Our target is a DUF952 domain-containing protein from Alphaproteobacteria, with this sequence: MNTAGLESRPGHYYYFYAMVCDFIYHLCQKETWKEALKTGEFSGSELDLKDGFIHFSTADQVAQTAESHLKGVEGLVLLKVPISLVTDSLKWEKSRDGKTFPHLYRTLKSIEVIDVTELQLSGNNRHVIPILDS

We start from this 92-residue minibinder: NEEELAELGKELLELLRFTVDIIDEPFSERQRRKHARAVKRLKRLKRRVAKIKPSSKRERRIVKKLRRALAFIAKLLKNIRREQRRQRRRQQ

Modelled complex:
């Protein structure tokens, strides 16, 4: 990792923590994810394809994204992706609302998704979002 | 336990890098061998971490982080195996 002859023990633990603690999330139909498992690649929703990048959310953004765009939609899964695996093509860009969202400018490899959570609807037709890792 | 915990952290970092590099490799017998080696290394590290008896709050925090890293690597290795099986079916 480092230049020749240099070793840092405190950096050793910090790097480790960063690798396993920084995540972004994507909401999609369960069937779309199932197709990605067959091909090994996830190309995104119709909106993602139109815009030219896959829309992601931080942990703090998932609930609002689900409420604003997907309220009441059944069959959703939440894909969890480590930022460290997609840094090469990830851009943080403002939406029209001025909020900054992570956008992936390539297809997502299915192996880059480390966890998949099926979302349930509550009695208020809103998705139950679990506690998420930042 | 400080010296052993530091060594375990170093070995886990090395295994994590090795595992991530496998993700970017094309499907091959070499990739399959690397995956098998990573699985064996993970099992050994799991046993070593499980034997640690932390004696302080700091050591407990480190062991918790090590266990989270082990679980993360396990998920990556599971994903890599799933992709290897998918590729094999396409080649048959």
């Amino acid at each position: 990792m480092n230049t020749a002859g240099l070793e840092s023990r405190p950096g050793h633990y910090y790097y480790f923590y960063a690798m396993v603690c920084d995540f972004i999330y994507h909401l999609c139909q369960k069937e779309t994810w199932k197709e990605a498992l067959k091909t090994g690649e996830f190309s995104g929703s119709e909106l993602d394809l139109k815009d030219g990048f896959i829309h992601f959310s931080t942990a703090d953004q998932v609930a609002q994204t689900a409420e604003s765009h997907l309220k009441g939609v059944e069959g959703l899964v939440l894909l969890k992706v480590p930022i460290s695996l997609v840094t090469d093509s990830l851009k943080w860009e403002k939406s029209r609302d001025g909020k900054t969202f992570p956008h992936l400018y390539r297809t997502l490899k299915s192996i880059e998704v480390i966890d998949v959570t099926e979302l349930q609807l509550s009695g208020n037709n809103r998705h139950v979002i679990p506690i998420l890792d930042s | 336990n400080e010296e052993e915990l530091a060594e375990l952290g170093k070995e886990l970092l090395e295994l994590l890098r090795f595992t991530v590099d496998i993700i970017d490799e094309p499907f091959s017998e070499r990739q399959r061998r690397k995956h098998a080696r990573a699985v064996k290394r993970l099992k050994r590290l799991k046993r070593r971490v499980a034997k640690i008896k932390p004696s302080s709050k700091r050591e407990r925090r480190i062991v918790k982080k090590l266990r989270r890293a082990l679980a993360f690597i396990a998920k990556l290795l599971k994903n890599i195996r799933r992709e290897q099986r998918r590729q094999r079916r396409r080649q048959q």

Everything that follows, structures and binding outcomes alike, is computed, and none of it comes from an assay.

Let's look at the site. At one end, the target presents a helix rich in aromatic residues, including Tyr13, Phe16 and Tyr17. Next comes a hydrophobic patch around its Leu85, Ile111 and Ile114, and then an edge running from Leu37 to Gly40. The binder lays its first and third helices across this surface. Each candidate edits the running best, which for now is the starting design.

## Candidate 1: positions 76 and 83

There is reason to expect that isoleucine in place of Leu76, with glycine in place of Glu83, makes binding much weaker. Both sit in the binder's third helix, where Leu76 grazes the hydrophobic patch and Glu83 rests on the target's Ile111. The variant cannot be placed reliably on the target. Glycine may destabilize the helix, but we can't separate the edits, and we keep neither.

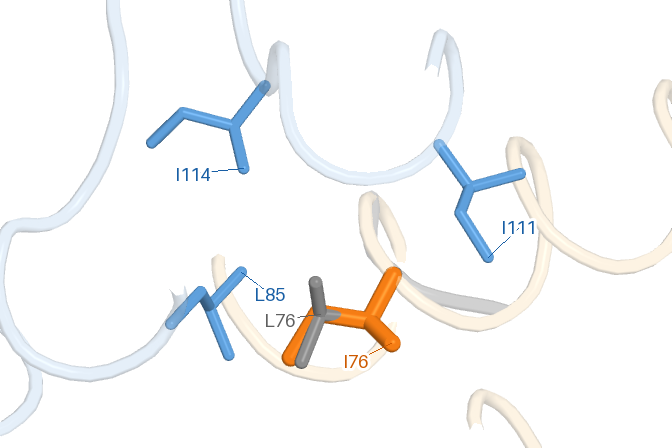
Isoleucine (orange) in place of Leu76 (gray), overlaid on the earlier pose, with target Leu85, Ile111 and Ile114 (blue). Each close-up shows one of several predicted models, with close polar atoms joined by dashes; a bond that most other predictions lack is treated as absent in the text.

## Candidate 2: position 72

Were the binder to take on valine in place of Phe72, the predicted result would be a large improvement in binding. From the third helix, the phenylalanine lies against the target's Val20, Pro82 and Ile114. Valine meets Phe23 and Ile114, and the binder's Leu76 now settles onto target Leu85 and Ile114.

The smaller side chain probably lets the helix seat better. That seems to outweigh the binder's Lys75 losing its salt bridge to target Asp115, and its Arg82 slipping from target Leu37 and Ser110. This becomes the running best.

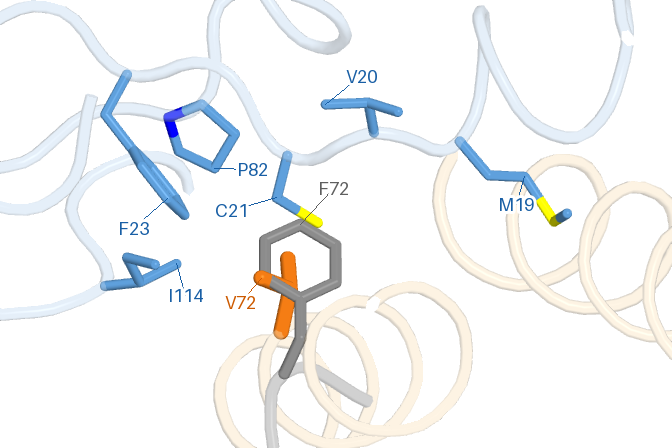
Valine in place of Phe72, with target Val20, Phe23, Pro82 and Ile114.

## Candidate 3: position 83

With arginine in place of Glu83, the binder's predicted grip loosens sharply. Either side chain touches the target's Ile111, but the pose shifts. The binder gains contacts with target Tyr14 and Tyr17, while its Arg86 loses a hydrogen bond to the backbone of target Lys38. Perhaps another positive charge between the binder's Arg82 and Arg86 is unwelcome. Glu83 stays.

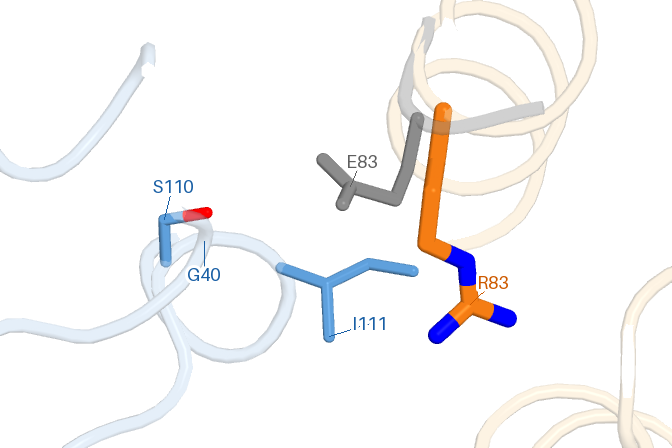
Arginine in place of Glu83, with target Gly40, Ser110 and Ile111.

## Candidate 4: position 12

The computed effect of serine in place of Leu12 on binding is about neutral. In the running best, this first-helix leucine has no lasting contact with the target, so there may be little to lose. Serine touches target Phe16, and the third helix picks up contacts with target Tyr17 and Phe23, to no evident benefit. We leave the edit behind.

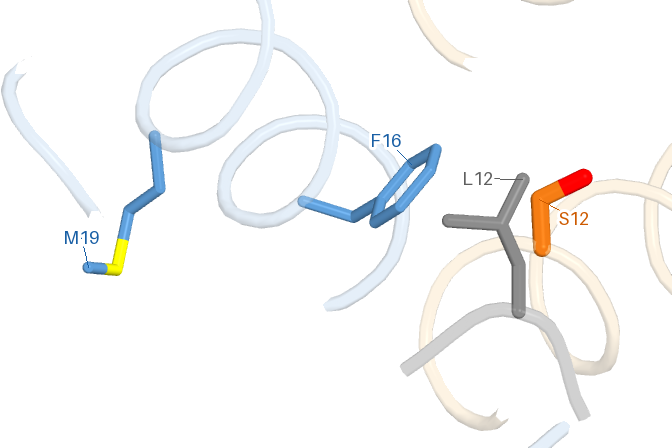
Serine in place of Leu12, with target Phe16 and Met19.

## Candidate 5: positions 9 and 86

Consider arginine in place of Gly9 and lysine in place of Arg86. Relative to the running best, predicted affinity is greatly lowered. Gly9, in the first helix, just brushes target Phe16, while Arg86, in the third, hydrogen-bonds to the backbone of target Lys38 and Thr39. No dependable bound arrangement emerges. Arginine may crowd the aromatic helix, or the shorter lysine may miss those backbone bonds. Both edits are dropped.

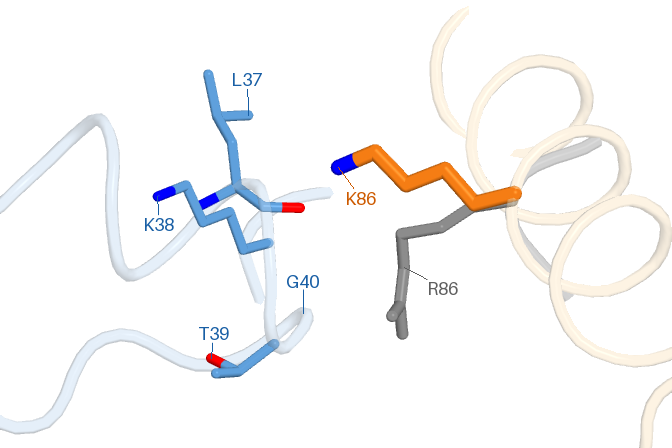
Lysine in place of Arg86, overlaid on the earlier pose, with target Leu37, Lys38, Thr39 and Gly40.

## Candidate 6: positions 68 and 79

We have reason to expect that lysine in place of Arg68, with glutamate in place of Asn79, weakens binding severely. Arg68 only skims the target, but Asn79, further along the third helix, hydrogen-bonds to the backbone of target Ile111 and Val113. The variant's position on the target is uncertain. Glutamate cannot donate hydrogen bonds as an amide does, which makes it the likelier cause, though it isn't tested alone. We take neither.

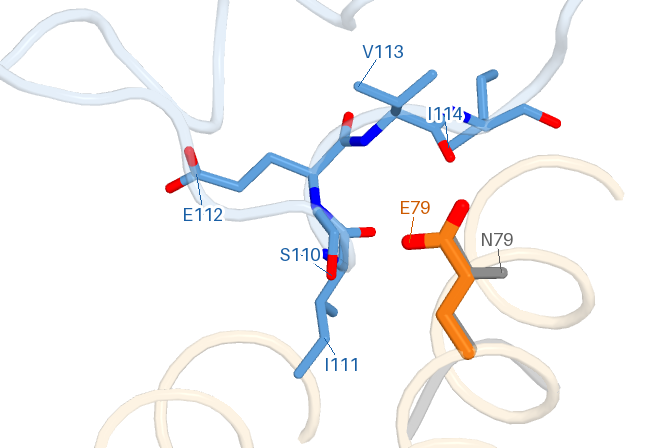
Glutamate in place of Asn79, overlaid on the earlier pose, with target Ile111, Glu112 and Val113.

## Candidate 7: positions 58 and 86

Were the binder to take tryptophan in place of Arg58 and proline in place of Arg86, we would expect a loss of binding. These lie toward opposite ends of the third helix. Arg58 has no regular partner here, whereas tryptophan reaches target Tyr14. Proline gives up Arg86's bonds to target Lys38 and Thr39, and the pose shifts. Since proline also disrupts helices, it plausibly costs more than tryptophan adds. The running best stands.

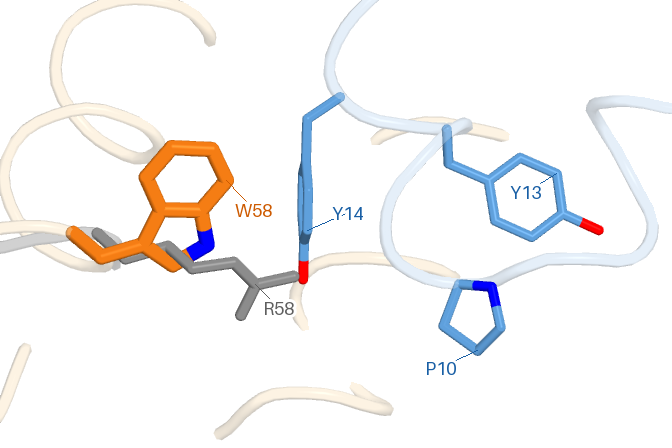
Tryptophan in place of Arg58, with target Pro10, Tyr13 and Tyr14.

## Candidate 8: positions 82 and 83

The predicted effect of asparagine in place of Arg82, with leucine in place of Glu83, is detrimental to binding. Arg82 lightly touches target Leu37, Ser110 and Ile111, and the shorter asparagine finds no stable contact. Leucine rests on Ile111 as glutamate does, but the binder's Arg86 loses its bond to target Lys38. The pair may unsettle this end of the helix, and we set it aside.

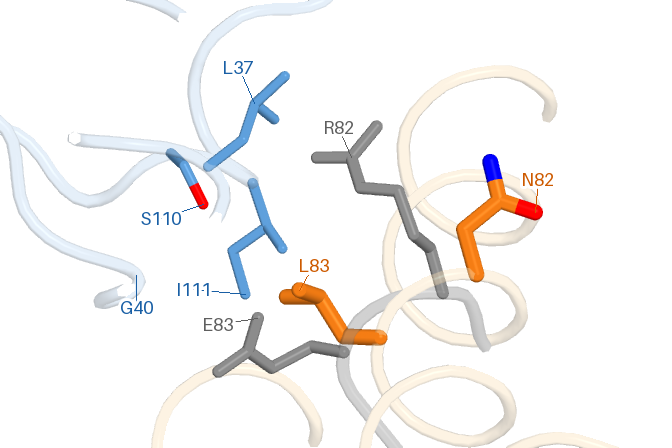
Asparagine in place of Arg82 and leucine in place of Glu83, with target Leu37, Ser110 and Ile111.

## Candidate 9: position 58

With tyrosine in place of Arg58, the modelled grip neither tightens nor loosens appreciably. Neither side chain engages the target consistently, which may be why trading a charge for a ring matters so little. The binder's Leu66 gains a contact with target Tyr17, but we stay with arginine.

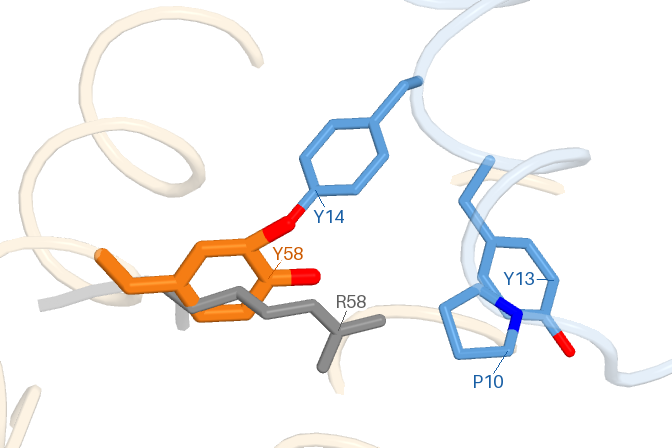
Tyrosine in place of Arg58, with target Pro10, Tyr13 and Tyr14.

## Candidate 10: position 76

Now consider alanine in place of Leu76. Computed affinity falls far below that of the running best. Leucine sits against the target's Leu85 and Ile114, and with alanine no convincing complex is found. A methyl group presumably cannot fill that space, leaving the hydrophobic patch poorly covered. We retain Leu76.

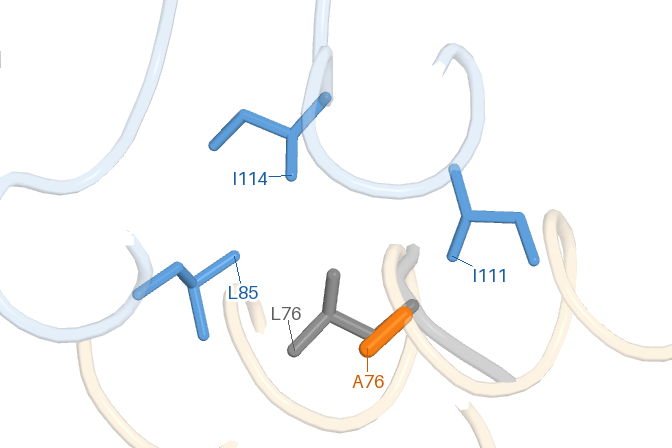
Alanine in place of Leu76, overlaid on the earlier pose, with target Leu85, Ile111 and Ile114.

## Candidate 11: position 79

There is reason to expect that leucine in place of Asn79 makes binding far weaker. Asparagine both leans on target Ile111 and bonds to the backbone there and at Val113. The variant yields no trustworthy pose. Leucine is similar in size but has no polar group, so this result, alongside the glutamate candidate, suggests that the amide's hydrogen bonds are what matter. Asn79 stays.

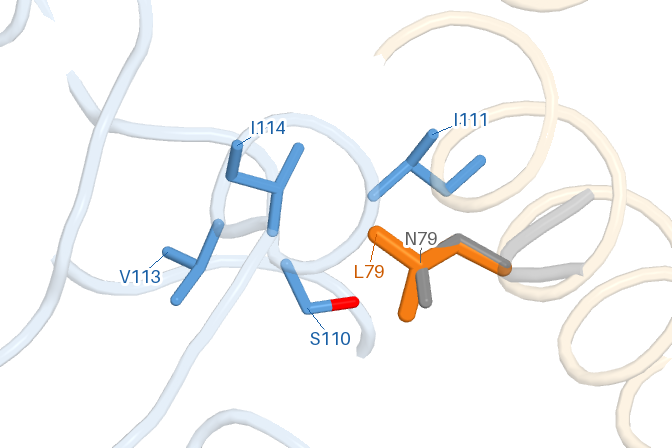
Leucine in place of Asn79, overlaid on the earlier pose, with target Ser110, Ile111, Val113 and Ile114.

## Candidate 12: positions 13 and 27

Were the binder to adopt isoleucine in place of Leu13 and proline in place of Phe27, predicted binding would improve. In the first helix, Leu13 only grazes target Met19, while isoleucine nestles against target Phe16. The binder's Lys65 also reaches that ring, and its Arg68 gains packing and a hydrogen bond with target Tyr17.

Position 27 lies in a loop and has no sustained target contact either way, though proline might stiffen that loop. We can't divide the credit, and both edits enter the running best.

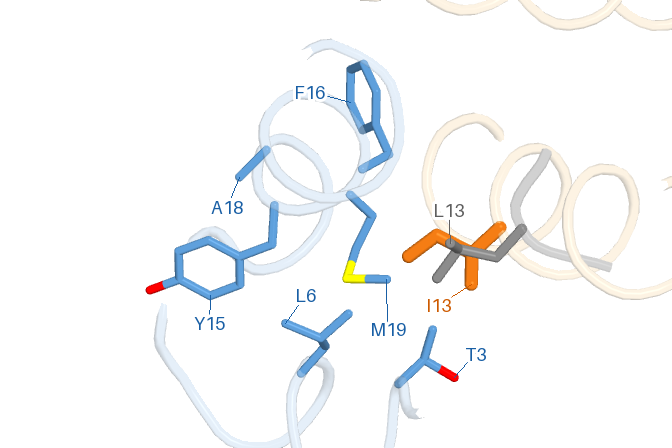
Isoleucine in place of Leu13, with target Tyr15, Phe16 and Met19.

## Candidate 13: position 65

With tryptophan in place of Lys65, the computed grip loosens greatly. This third-helix lysine lies along the target's Phe16 and Tyr17, and tryptophan keeps only Tyr17. The binder shifts, its Leu66 leaving target Phe16 and its Arg68 leaving target Tyr17. A broad, rigid ring seems to fit poorly where a flexible chain lies comfortably. We discard it.

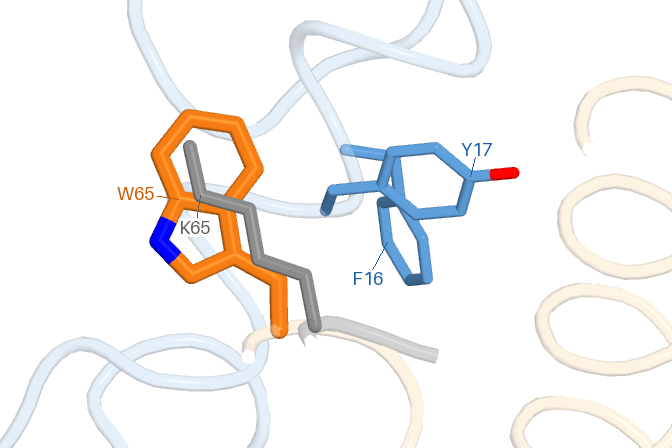
Tryptophan in place of Lys65, with target Phe16 and Tyr17.

## Candidate 14: positions 12 and 16

The modelled effect of glycine in place of Leu12, with phenylalanine in place of Leu16, is favorable for binding. In the running best, the binder's Leu16 touches target Met1 and Val20. The new ring spans target Met19, Val20, Ser84 and Leu85, bridging the aromatic helix and the hydrophobic patch.

Meanwhile Leu12, which by now rests on the target's own Phe16, gives way to a glycine that hardly reaches it. The binder's Leu70 and Ile73 close in on that ring as Lys65 leaves it. Redistributing bulk may improve the fit, though neither edit is isolated. Both go forward.

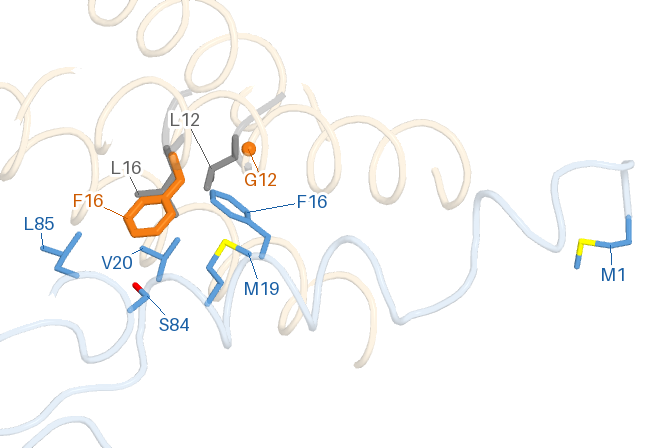
Phenylalanine in place of Leu16 and glycine in place of Leu12, with target Phe16, Met19, Val20, Ser84 and Leu85.

## Candidate 15: position 20

Consider threonine in place of the binder's Val20. Against the running best, predicted affinity is essentially unchanged. Threonine has much the same branched shape and keeps this first-helix contact with target Leu85. Elsewhere, the binder's Glu2 loses a hydrogen bond to target Tyr13 and its Val72 leaves target Ile114, at no apparent cost. Valine remains.

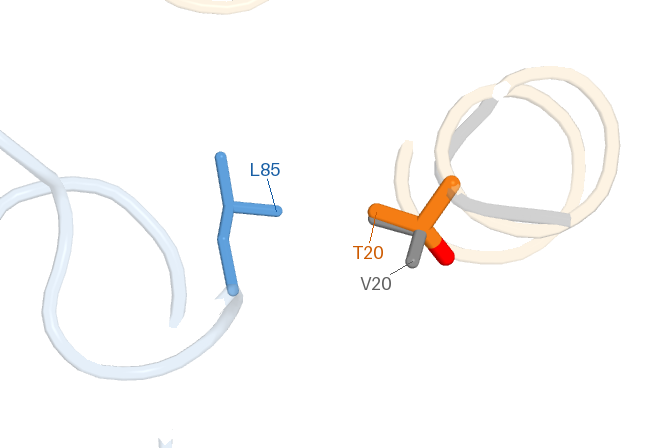
Threonine in place of the binder's Val20, with target Leu85.

## Candidate 16: positions 12 and 65

We can expect that isoleucine in place of Gly12, with phenylalanine in place of Lys65, makes binding weaker. Isoleucine makes fuller contact with target Phe16 than glycine does, and phenylalanine keeps lysine's contact with target Tyr17. However, the binder's Phe16 parts from target Met19, and its Glu2 and Arg58 lose hydrogen bonds to target Tyr13. Added bulk at either position may disturb the fit, and we keep neither.

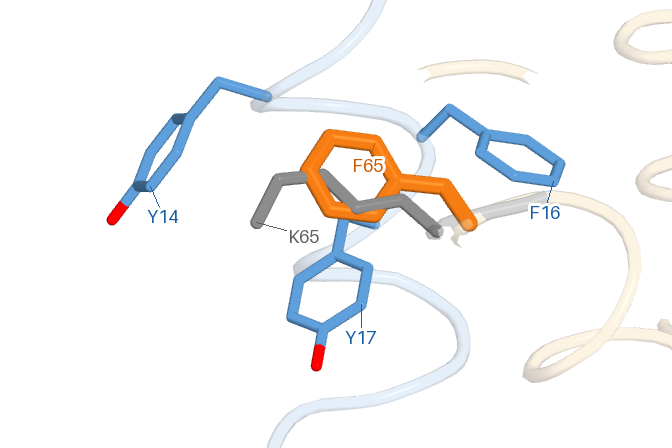
Phenylalanine in place of Lys65, with target Tyr14, Phe16 and Tyr17.

## Candidate 17: positions 23 and 83

Were the binder to take methionine in place of Ile23 and leucine in place of Glu83, we would expect little change in binding. Both positions still touch target Ile111, and methionine stretches from the first helix to target Leu85 and Glu112 too. But the binder's Arg82 lets go of target Leu37 and Ser110, and its Arg86 trades a backbone bond at target Thr39 for one at Leu37. Gains and losses may cancel, and the running best holds.

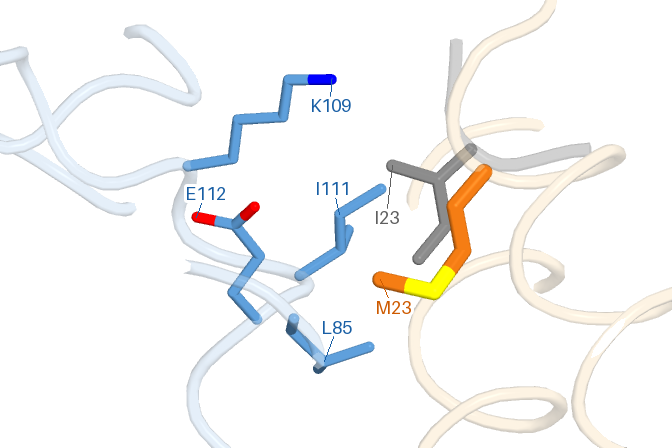
Methionine in place of Ile23, with target Leu85, Lys109, Ile111 and Glu112.

## Candidate 18: position 70

With valine in place of Leu70, the predicted grip is neither noticeably tighter nor looser. Both side chains reach from the third helix to target Phe16, so the smaller one seems sufficient. The hydrogen bond from the binder's Glu2 to target Tyr13 disappears without obvious consequence. We keep leucine.

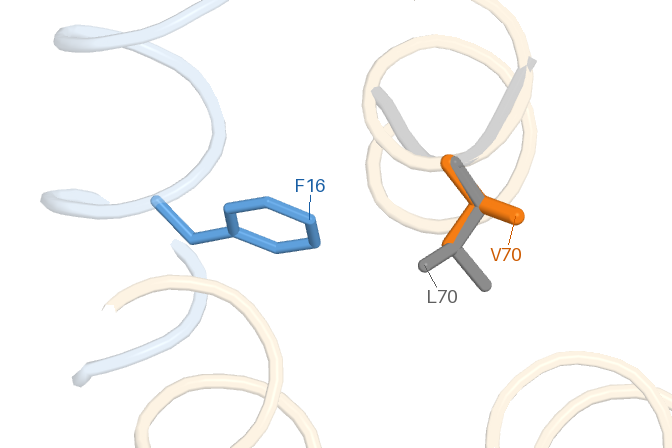
Valine in place of Leu70, with target Phe16.

## The design and its lessons

The overall best is candidate 14, which is predicted to bind far better than the starting design. It carries glycine in place of Leu12, isoleucine in place of Leu13, phenylalanine in place of Leu16, proline in place of Phe27 and valine in place of Phe72.

Here is its sequence: NEEELAELGKEGIELFRFTVDIIDEPPSERQRRKHARAVKRLKRLKRRVAKIKPSSKRERRIVKKLRRALAVIAKLLKNIRREQRRQRRRQQ

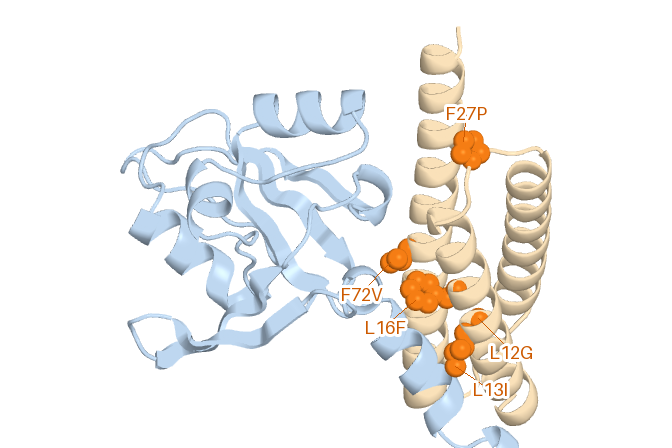
The whole final complex, with the target pale blue, the binder pale orange and side chains that differ from the start as orange spheres.

So what does this target want? On the binder's third helix, the predictions favor a compact valine at 72 and a full-sized leucine at 76, together covering target Phe23, Leu85 and Ile114. They favor asparagine at 79 to bond with the target's backbone. Arginine at 86 appears to serve a similar purpose, although it is only ever edited in pairs.

On the first helix, they favor isoleucine at 13, alongside proline in the loop at 27, and glycine at 12 paired with phenylalanine at 16. This arrangement fits around the target's Phe16 and Met19. There is some freedom too, since the binder tolerates threonine at 20, tyrosine at 58 and valine at 70.

As for what to avoid, the predictions argue against large rings at binder positions 65 and 72, alanine at 76, losing the amide at 79 and arginine at 83. Less directly, they caution against glycine or proline late in the third helix. Above all, they favor side chains sized to let both helices settle onto the target, with the hydrogen bonds from Asn79 intact.